Researcher: How does a nanobody grip a helix whose surface mixes acidic side chains with small residues that offer little to hold? That is the problem at this site on a bacterial DUF4242 domain-containing protein.

The target is: MSYTRVQVFEVPLSWSETMKMFRKTVEPSLNALKKQKVVSRWSSVQTGDHKGVCSGMVIAEFPNKAAMNKYLKTMAAIRDGIAADTGMQFWIYHGTVKASG

The starting nanobody is: QVQLQESGGGLVQAGGSLRLSCVASGRSISKLRMVWFRQAPGKERKFVAAIGVLLIDYAESVKGRFTISRDNAKNTVHLQMNSLKPEDTAVYYCHSERKATKEEYWGKGTQVTVSS

Backbone model:
């Protein structure tokens, strides 16, 4: 059964700055994990930009929970560094995919 | 809990170079954003350069002339300043922060004076 993780975030950066950071730090590792079939697909979604704070989501799908756990271990240092450098706040939701279209 | 000590300031002629150092104690800088600010007489403190855990940033006025670096083994951050101009004259402050926790610490500053 496939498995999904959603990271909802807020970060005190412009969207231009947020995307620059994402392309330098997160995207290369996500694409490498996708090539390894650890991540099935991913997307980054803008949900708002208000008073210098961007909000959005990173959505990732995995073949199973074990693949998500490998993603978490691989990305842990990057996630910590982003928090240190930018003050990004985030909220995590994950679960088994029960239906899809 | 972080102590920062700057060094390497001084008097230099325009076009010259200086290398500032900031030695930290009390905590490893490997998980911190380390920043140089400067304050010219009668002006507010301004951002110069930062080296974070993942990201490096420069003020537009110093790009191409200044280089920030760090040596995690020596718990030290450096600012190599080349092609110095009289406008670079200021007290330079080392600053450490971790933005997620809102921790921040300041050094006492080191004077840089660029003569024409």
């Amino acid at each position: 059964m496939s498995y999904t993780r959603v990271q909802v975030f807020e970060v005190p950066l412009s969207w231009s700055e947020t995307m620059k950071m994402f392309r330098k730090t997160v995207e290369p590792s996500l694409n490498a994990l996708k090539k390894q079939k650890v991540v099935s697909r991913w997307s980054s979604v803008q949900t708002g930009d208000h008073k210098g704070v961007c909000s959005g989501m990173v959505i990732a799908e995995f073949p199973n929970k074990a693949a998500m756990n490998k993603y978490l271990k691989t990305m842990a240092a990057i996630r910590d560094g982003i928090a240190a450098d930018t003050g990004m706040q985030f909220w995590i939701y994950h679960g088994t995919v029960k239906a899809s279209g | 809990q972080v102590q920062l000590q700057e060094s390497g300031g001084g008097l230099v002629q325009a076009g010259g170079s200086l290398r500032l150092s900031c030695v930290a104690s009390g905590r490893s800088i490997s998980k911190l954003r380390m920043v140089w600010f400067r304050q010219a007489p009668g002006k507010e403190r301004k951002f110069v350069a930062a080296i974070g855990v993942l990201l490096i940033d420069y003020a537009e006025s110093v790009k191409g002339r200044f280089t920030i670096s760090r040596d995690n083994a020596k718990n030290t951050v450096h600012l190599q300043m080349n092609s110095l101009k009289p406008e670079d004259t200021a007290v330079y402050y080392c600053h450490s922060e971790r933005k997620a926790t809102k921790e921040e610490y300041w050094g006492k500053g080191t004077q840089v004076t660029v003569s024409s």

Modeller: The structures here are predicted, and every binding outcome is computed from them rather than measured. Numbering runs sequentially along each chain, without an antibody scheme.

The target's site comprises Met21, Thr25 and a stretch from Ile78 to Gln89. The binder approaches with CDR1 (around positions 31 to 33), CDR2 (52 to 55) and CDR3 (98 to 100). Each variant is compared with its parent, the best design so far.

Researcher: True or false: G52W with R98S would favor binding.

Modeller: False; predicted binding is far worse. In the parent, Arg98 forms a salt bridge with target Asp80 and rests against Ala84, while Gly52 grazes Asp85. The variant has no reliable placement. Serine may be too short for the bridge, or tryptophan too bulky.

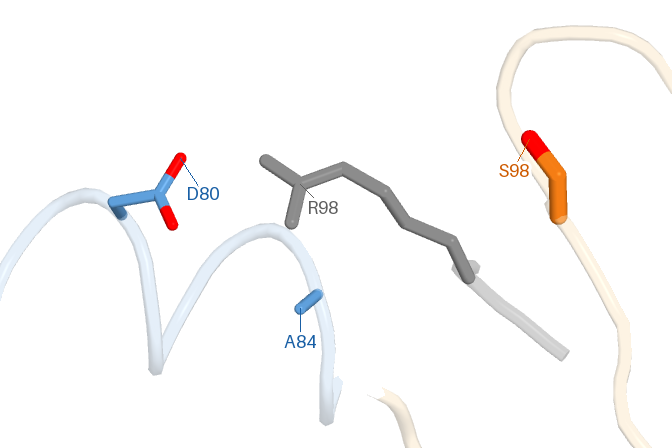
R98S laid onto the parent's pose, with the old side chain gray, the new one orange, and target Asp80 and Ala84 blue. The close-ups each come from a single predicted structure, whose polar contacts are dashed; a bond that most other predictions lack is treated as absent in the text.

Researcher: Tighter or looser binding after L54Y?

Modeller: Looser, by prediction. Tyrosine keeps leucine's contacts with target Thr25, Ile78, Gly81, Ile82 and Asp85, and adds a backbone hydrogen bond to Lys24. Binder Val53 gains packing against Asp85, but Lys31 loses its salt bridge to Asp80, so the larger ring may shift the binder.

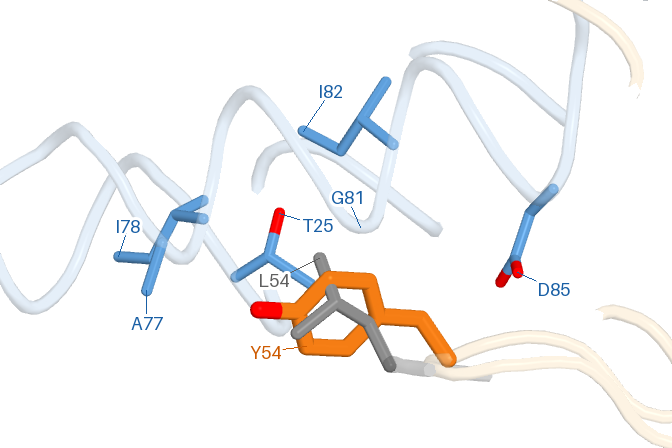
L54Y beside target Thr25, Ile78, Gly81 and Ile82.

Researcher: I only have budget for variants that improve binding. Does L54K qualify?

Modeller: It doesn't; predicted binding falls sharply, and no convincing pose emerges. Leucine occupies a largely nonpolar patch around target Ile78 and Ile82, where burying a charge is probably costly.

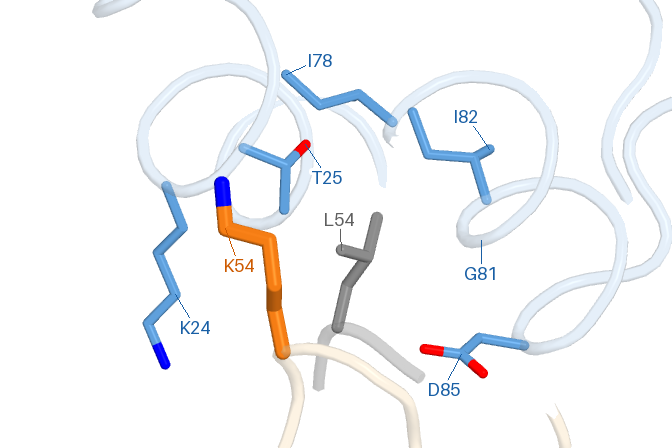
L54K overlaid on the parent's pose, near target Thr25, Ile78 and Ile82.

Researcher: Would L55V with A100M compromise the binder's hold?

Modeller: Yes, severely, in the prediction. The parent's Leu55 touches target Met21, and Ala100 shares a backbone hydrogen bond with Ala83. Shorter valine might miss Met21, but the variant's placement is uncertain and either swap could be responsible.

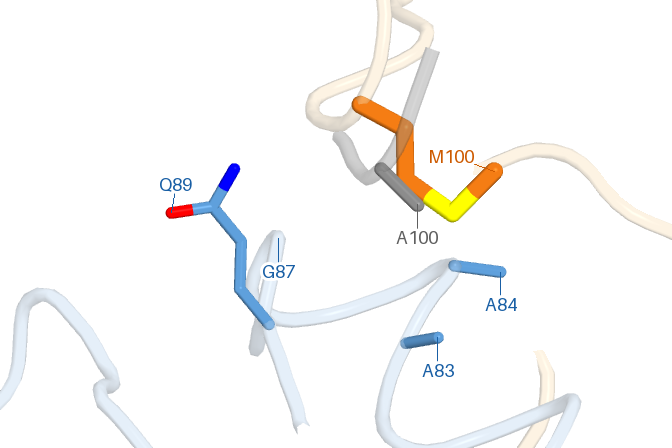
A100M near target Ala83, Gly87 and Gln89.

Researcher: Would I regret ordering R33N with R98W?

Modeller: Probably; modelled binding gets much worse. The swaps remove two arginines, one lying against target Asp85 and the other paired with Asp80. No dependable pose remains, perhaps because this acidic surface loses two positive partners.

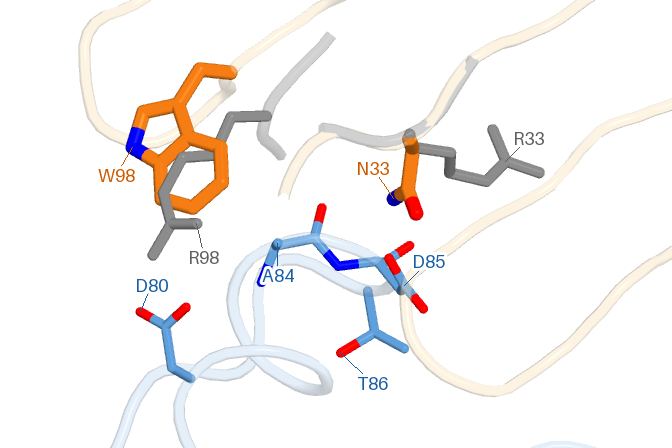
R33N and R98W laid onto the parent's pose, by target Asp80, Ala84 and Asp85.

Researcher: Any binding benefit from A100E?

Modeller: Yes, a predicted benefit. Glutamate keeps the backbone hydrogen bond and packing with target Ala83 and also reaches Gly87. That extra contact may outweigh bringing a negative charge near Asp80. This variant becomes the parent.

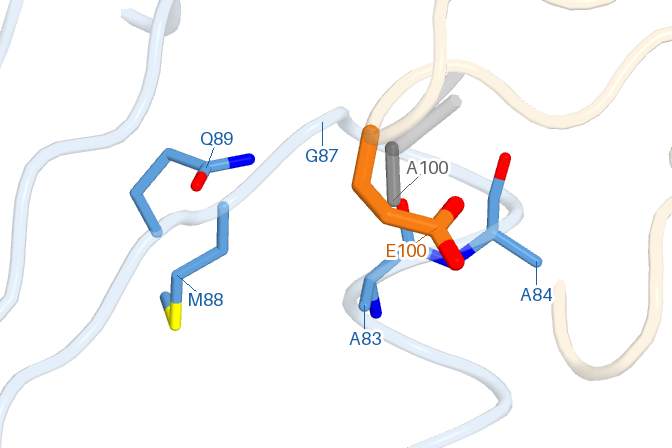
A100E beside target Ala83, Gly87 and Gln89.

Researcher: True or false: K99Y would favor binding over this new parent.

Modeller: False; it is expected to disfavor binding strongly. Lys99 bonds backbone to backbone with target Ala84 and lies along Asp85 and Thr86. Tyrosine leaves the pose unresolved. A flexible, positive side chain plausibly suits this acidic helix end better.

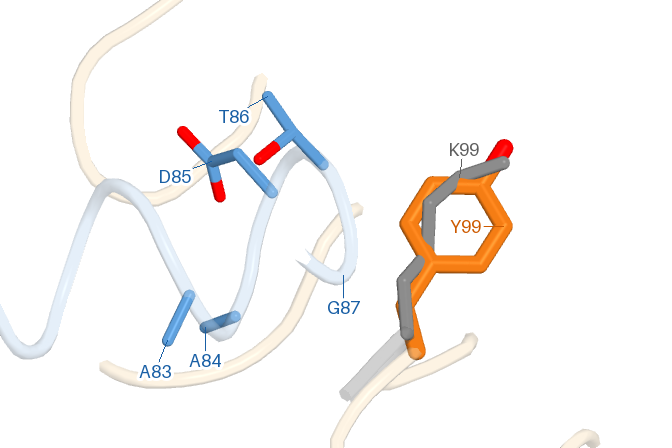
K99Y near target Ala84, Asp85 and Thr86.

Researcher: Tighter or looser after R98N with E100R?

Modeller: Looser, as modelled. Asn98 still touches target Ala84 but has no salt bridge to Asp80. Arg100 keeps the Ala83 contacts and gives up Gly87. Either loss could matter, and the relocated arginine does not restore the bridge.

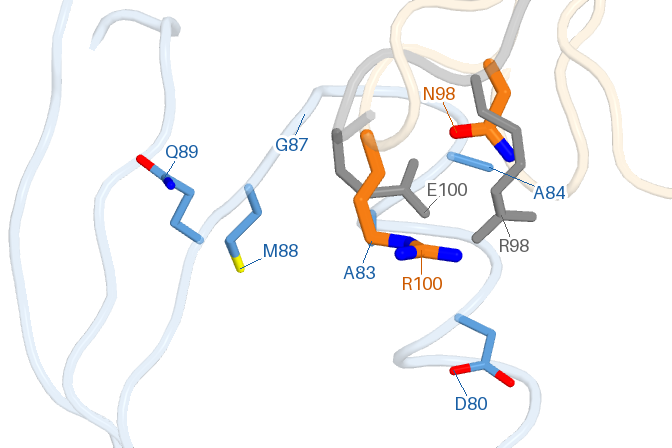
R98N and E100R with target Asp80, Ala83, Ala84 and Gly87.

Researcher: Does L55F with E100D earn a place in my budget?

Modeller: It does; predicted binding goes up. Phe55 keeps leucine's contacts with target Met21 and Asp85 and adds Thr25, which binder Leu54 relinquishes. Asp100 holds Ala83 and stays near Asp80, but loses Gly87. The ring's broader coverage is a plausible cause, though the swaps aren't separated. Both pass into the new parent.

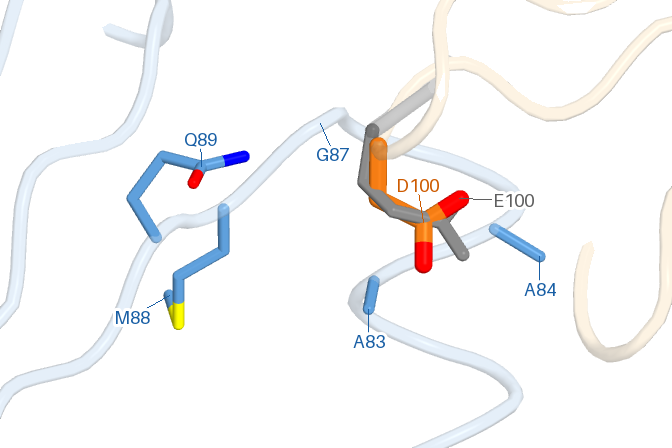
E100D beside target Ala83, Gly87 and Gln89.

Researcher: Would R98M weaken the hold on the target?

Modeller: Yes, a large loss is predicted, with no trustworthy pose. Methionine offers a long chain that could lie against target Ala84, but no charge to pair with Asp80. As a lone swap, it suggests that arginine's charged tip matters.

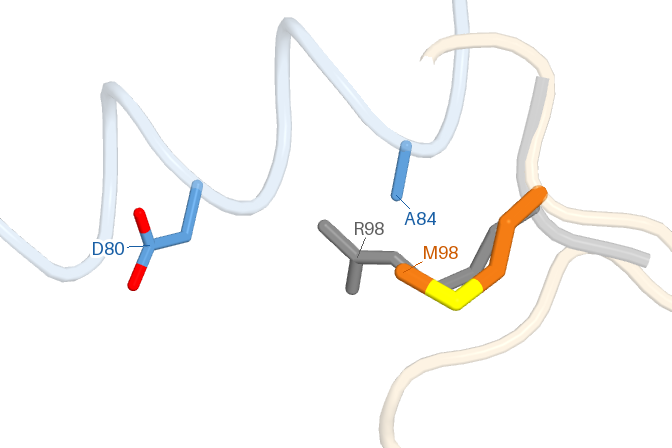
R98M near target Asp80 and Ala84.

Researcher: Is F55L with D100R an order I'd regret?

Modeller: Probably; computed binding is far worse. Leu55 keeps target Asp85 but misses Met21 and Thr25, while Arg100 loses the backbone bond and only brushes Ala83 and Gly87. Binder Arg33 and Arg98 also lose their contacts, suggesting a disturbance across the interface.

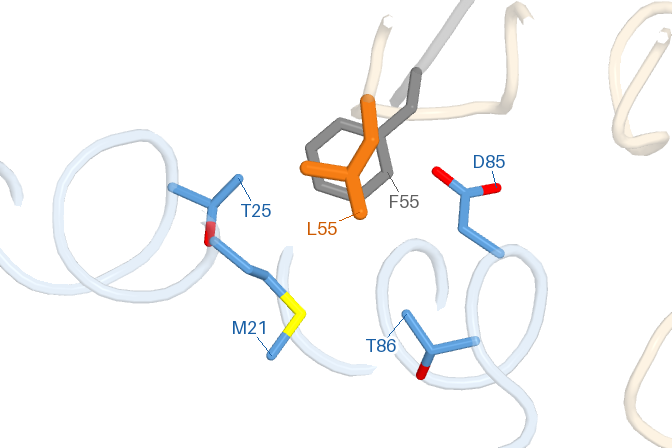
F55L with target Met21, Thr25 and Asp85.

Researcher: Any benefit from L54D with D100I?

Modeller: None; the pair is a major predicted liability and cannot be placed with confidence. Aspartate puts a charge where leucine meets target Gly81 and Ile82, while isoleucine removes the acid beside Ala83. Either could contribute.

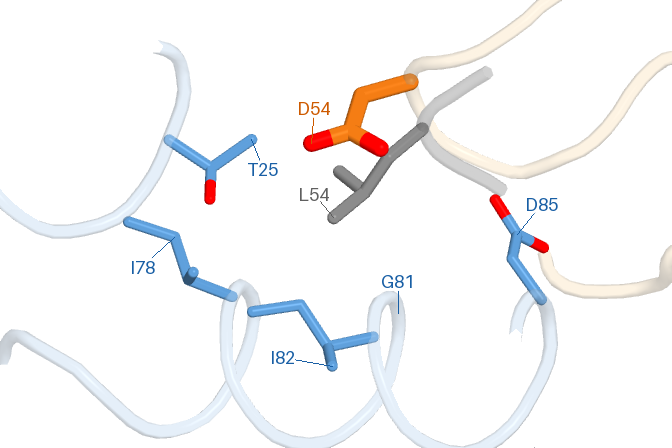
L54D superimposed on the parent's pose, near target Gly81, Ile82 and Asp85.

Researcher: True or false: G52S with R98H would improve on the parent.

Modeller: False; predicted binding is much poorer, without a settled pose. Histidine is shorter than arginine and mostly neutral, so it probably pairs poorly with target Asp80. Serine might also crowd Asp85, which glycine just skims.

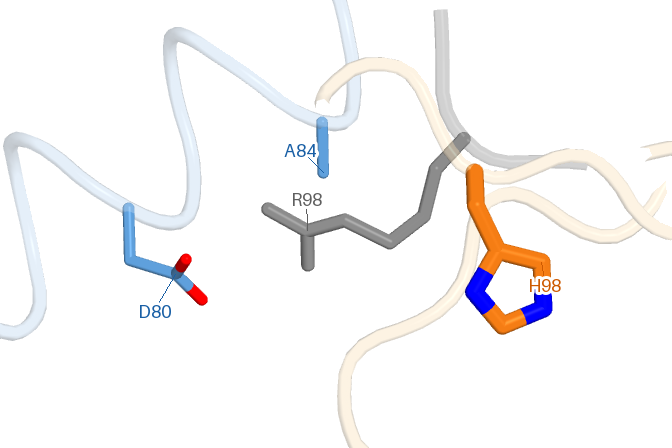
R98H laid onto the parent's pose, beside target Asp80 and Ala84.

Researcher: Tighter or looser with R98T?

Modeller: Much looser, the prediction says. Threonine loses the bridge to target Asp80 and scarcely reaches Ala84. Binder Asp100 no longer sits close to Asp80, but any relief from repulsion apparently fails to compensate.

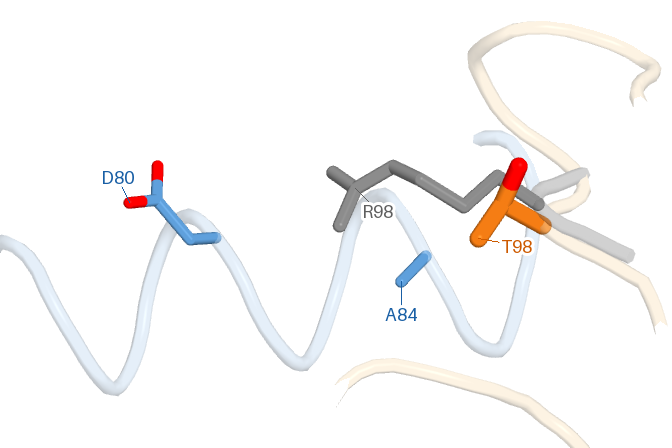
R98T beside target Asp80 and Ala84.

Researcher: Does K99I qualify as an improvement worth paying for?

Modeller: It doesn't; computed binding goes down. Isoleucine keeps the backbone bond to target Ala84 and the contacts with Asp85 and Thr86, and adds packing against Ala84 and Gly87. The contacts don't explain the decline, though losing lysine's charge might.

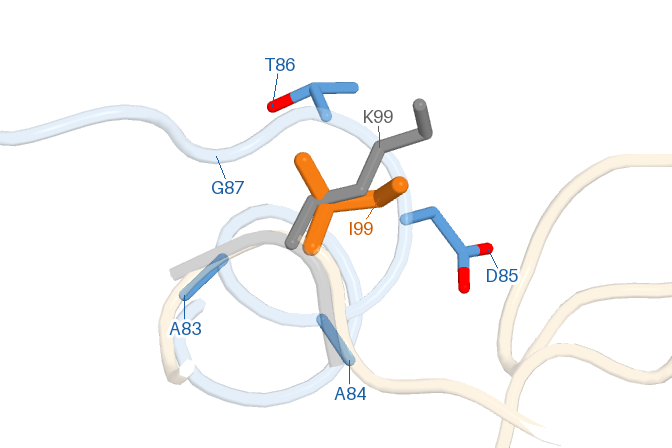
K99I with target Ala84, Asp85, Thr86 and Gly87.

Researcher: Is R98Q likely to compromise the grip?

Modeller: Yes, greatly, as modelled. Glutamine preserves contact with target Ala84 but not the Asp80 salt bridge. Binder Arg33 also lets go of Asp85, and Asp100 is no longer near Asp80. Polarity without charge seems insufficient here.

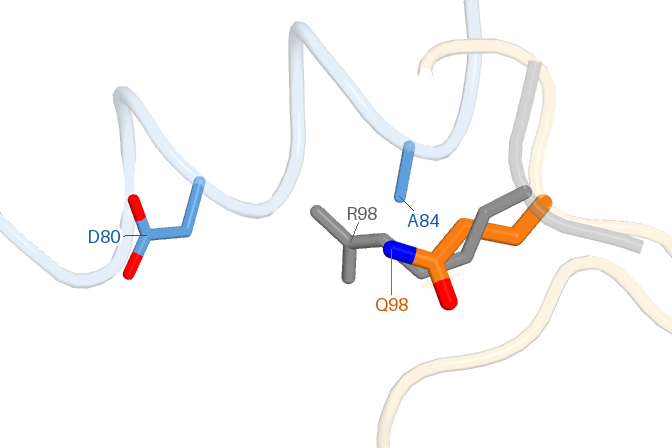
R98Q next to target Asp80 and Ala84.

Researcher: Would I regret L54I with K99Q, binding-wise?

Modeller: Probably; expected binding drops steeply. Yet both residues keep their predecessors' contacts, Ile54 adds target Ile78, and binder Asp100 is no longer close to Asp80. These contacts don't account for the loss; altered branching or the missing positive charge could.

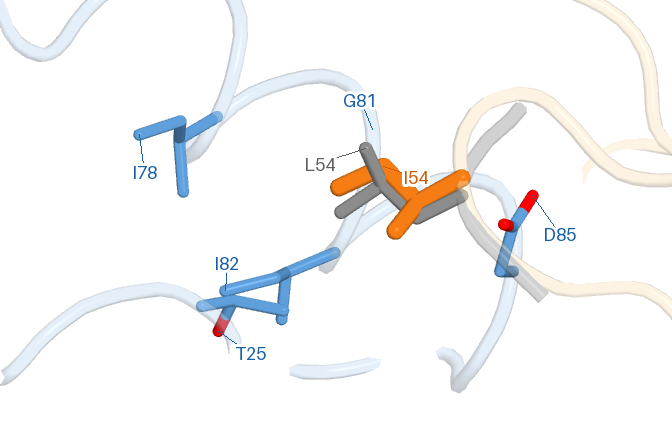
L54I near target Ile78, Gly81 and Ile82.

Researcher: Any binding gain from L32Y with D100K?

Modeller: None; it's a large predicted setback. Lys100 keeps the target Ala83 contacts and replaces the like-charge encounter with Asp80 by a salt bridge, which looks favorable. Binder position 32 has no lasting target contact before or after. The contacts leave this unexplained, and an indirect effect of tyrosine on loop shape is possible.

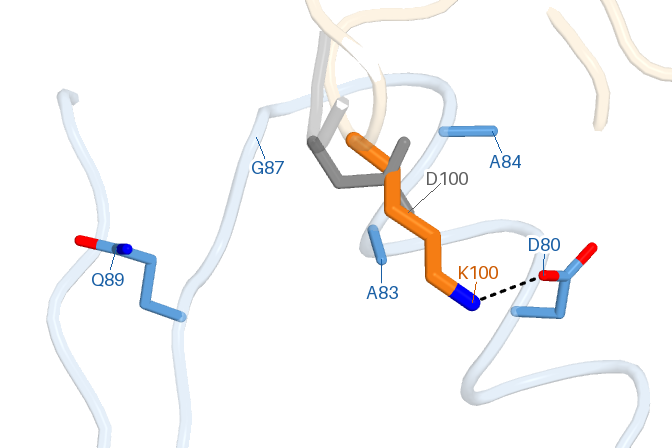
D100K with target Asp80, Ala83 and Gly87.

Researcher: True or false: K99T would favor binding.

Modeller: False; modelled binding is far weaker. Threonine keeps the backbone bond to target Ala84 and adds hydrogen bonds to the backbone of Ala84 and Asp85. Its packing retains Thr86 but trades Asp85 for Gly87. Those bonds apparently cannot replace a long, positive side chain beside Asp85.

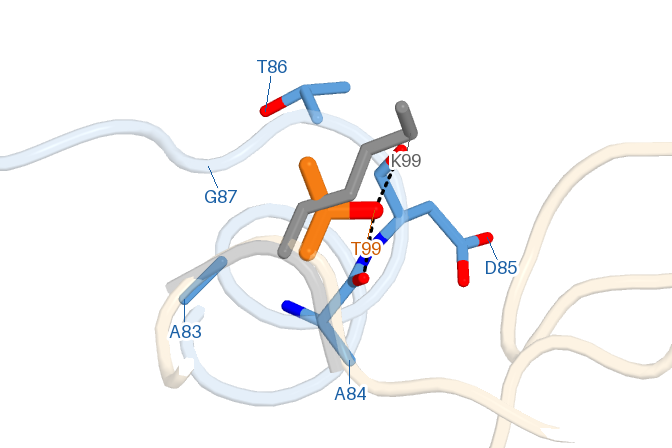
K99T beside target Ala84, Asp85, Thr86 and Gly87.

Researcher: Which design comes out best overall?

Modeller: The one carrying L55F and A100D relative to the start, with position 100 reached by way of glutamate. It has a confidently modelled interface and is predicted to bind better than the starting nanobody.

Its sequence is: QVQLQESGGGLVQAGGSLRLSCVASGRSISKLRMVWFRQAPGKERKFVAAIGVLFIDYAESVKGRFTISRDNAKNTVHLQMNSLKPEDTAVYYCHSERKDTKEEYWGKGTQVTVSS

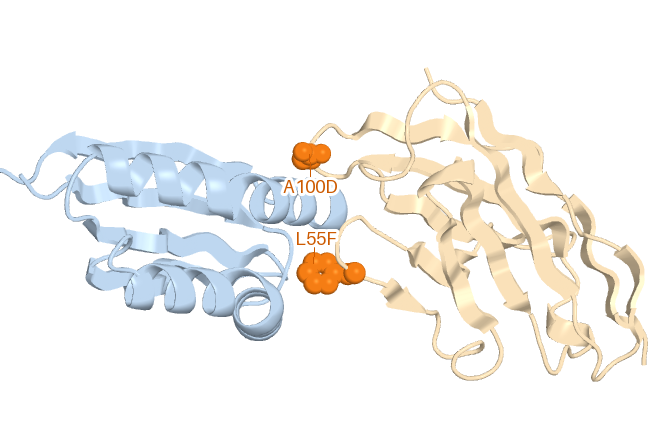
The whole final complex, with the target pale blue, the binder pale orange, and the side chains from L55F and A100D as orange spheres.

Researcher: So what does this target want from a binder?

Modeller: The predictions favor positive side chains along the acidic helix, with nonpolar packing beside it. The clearest case is binder Arg98, paired with target Asp80: every variant replacing it fares worse. Lys99, lying along Asp85, outperforms tyrosine, isoleucine and threonine. Arg33 also meets Asp85, though no swap isolates its contribution.

In CDR2, the backbone of positions 53 to 55 hydrogen-bonds to target Asp85. The predictions favor leucine at 54, against Gly81 and Ile82, over lysine or tyrosine. Phenylalanine at 55 covers Met21 and Thr25, although its support comes only from paired swaps.

In CDR3, positions 99 and 100 bond to the backbone of target Ala84 and Ala83. An acidic residue at 100 is favored despite nearby Asp80, while variants with basic or large nonpolar residues there all do worse, each alongside another swap.

For predicted binding, avoid removing the charges at 98 and 99, putting a charge at 54, or assuming that extra contacts mean a tighter hold.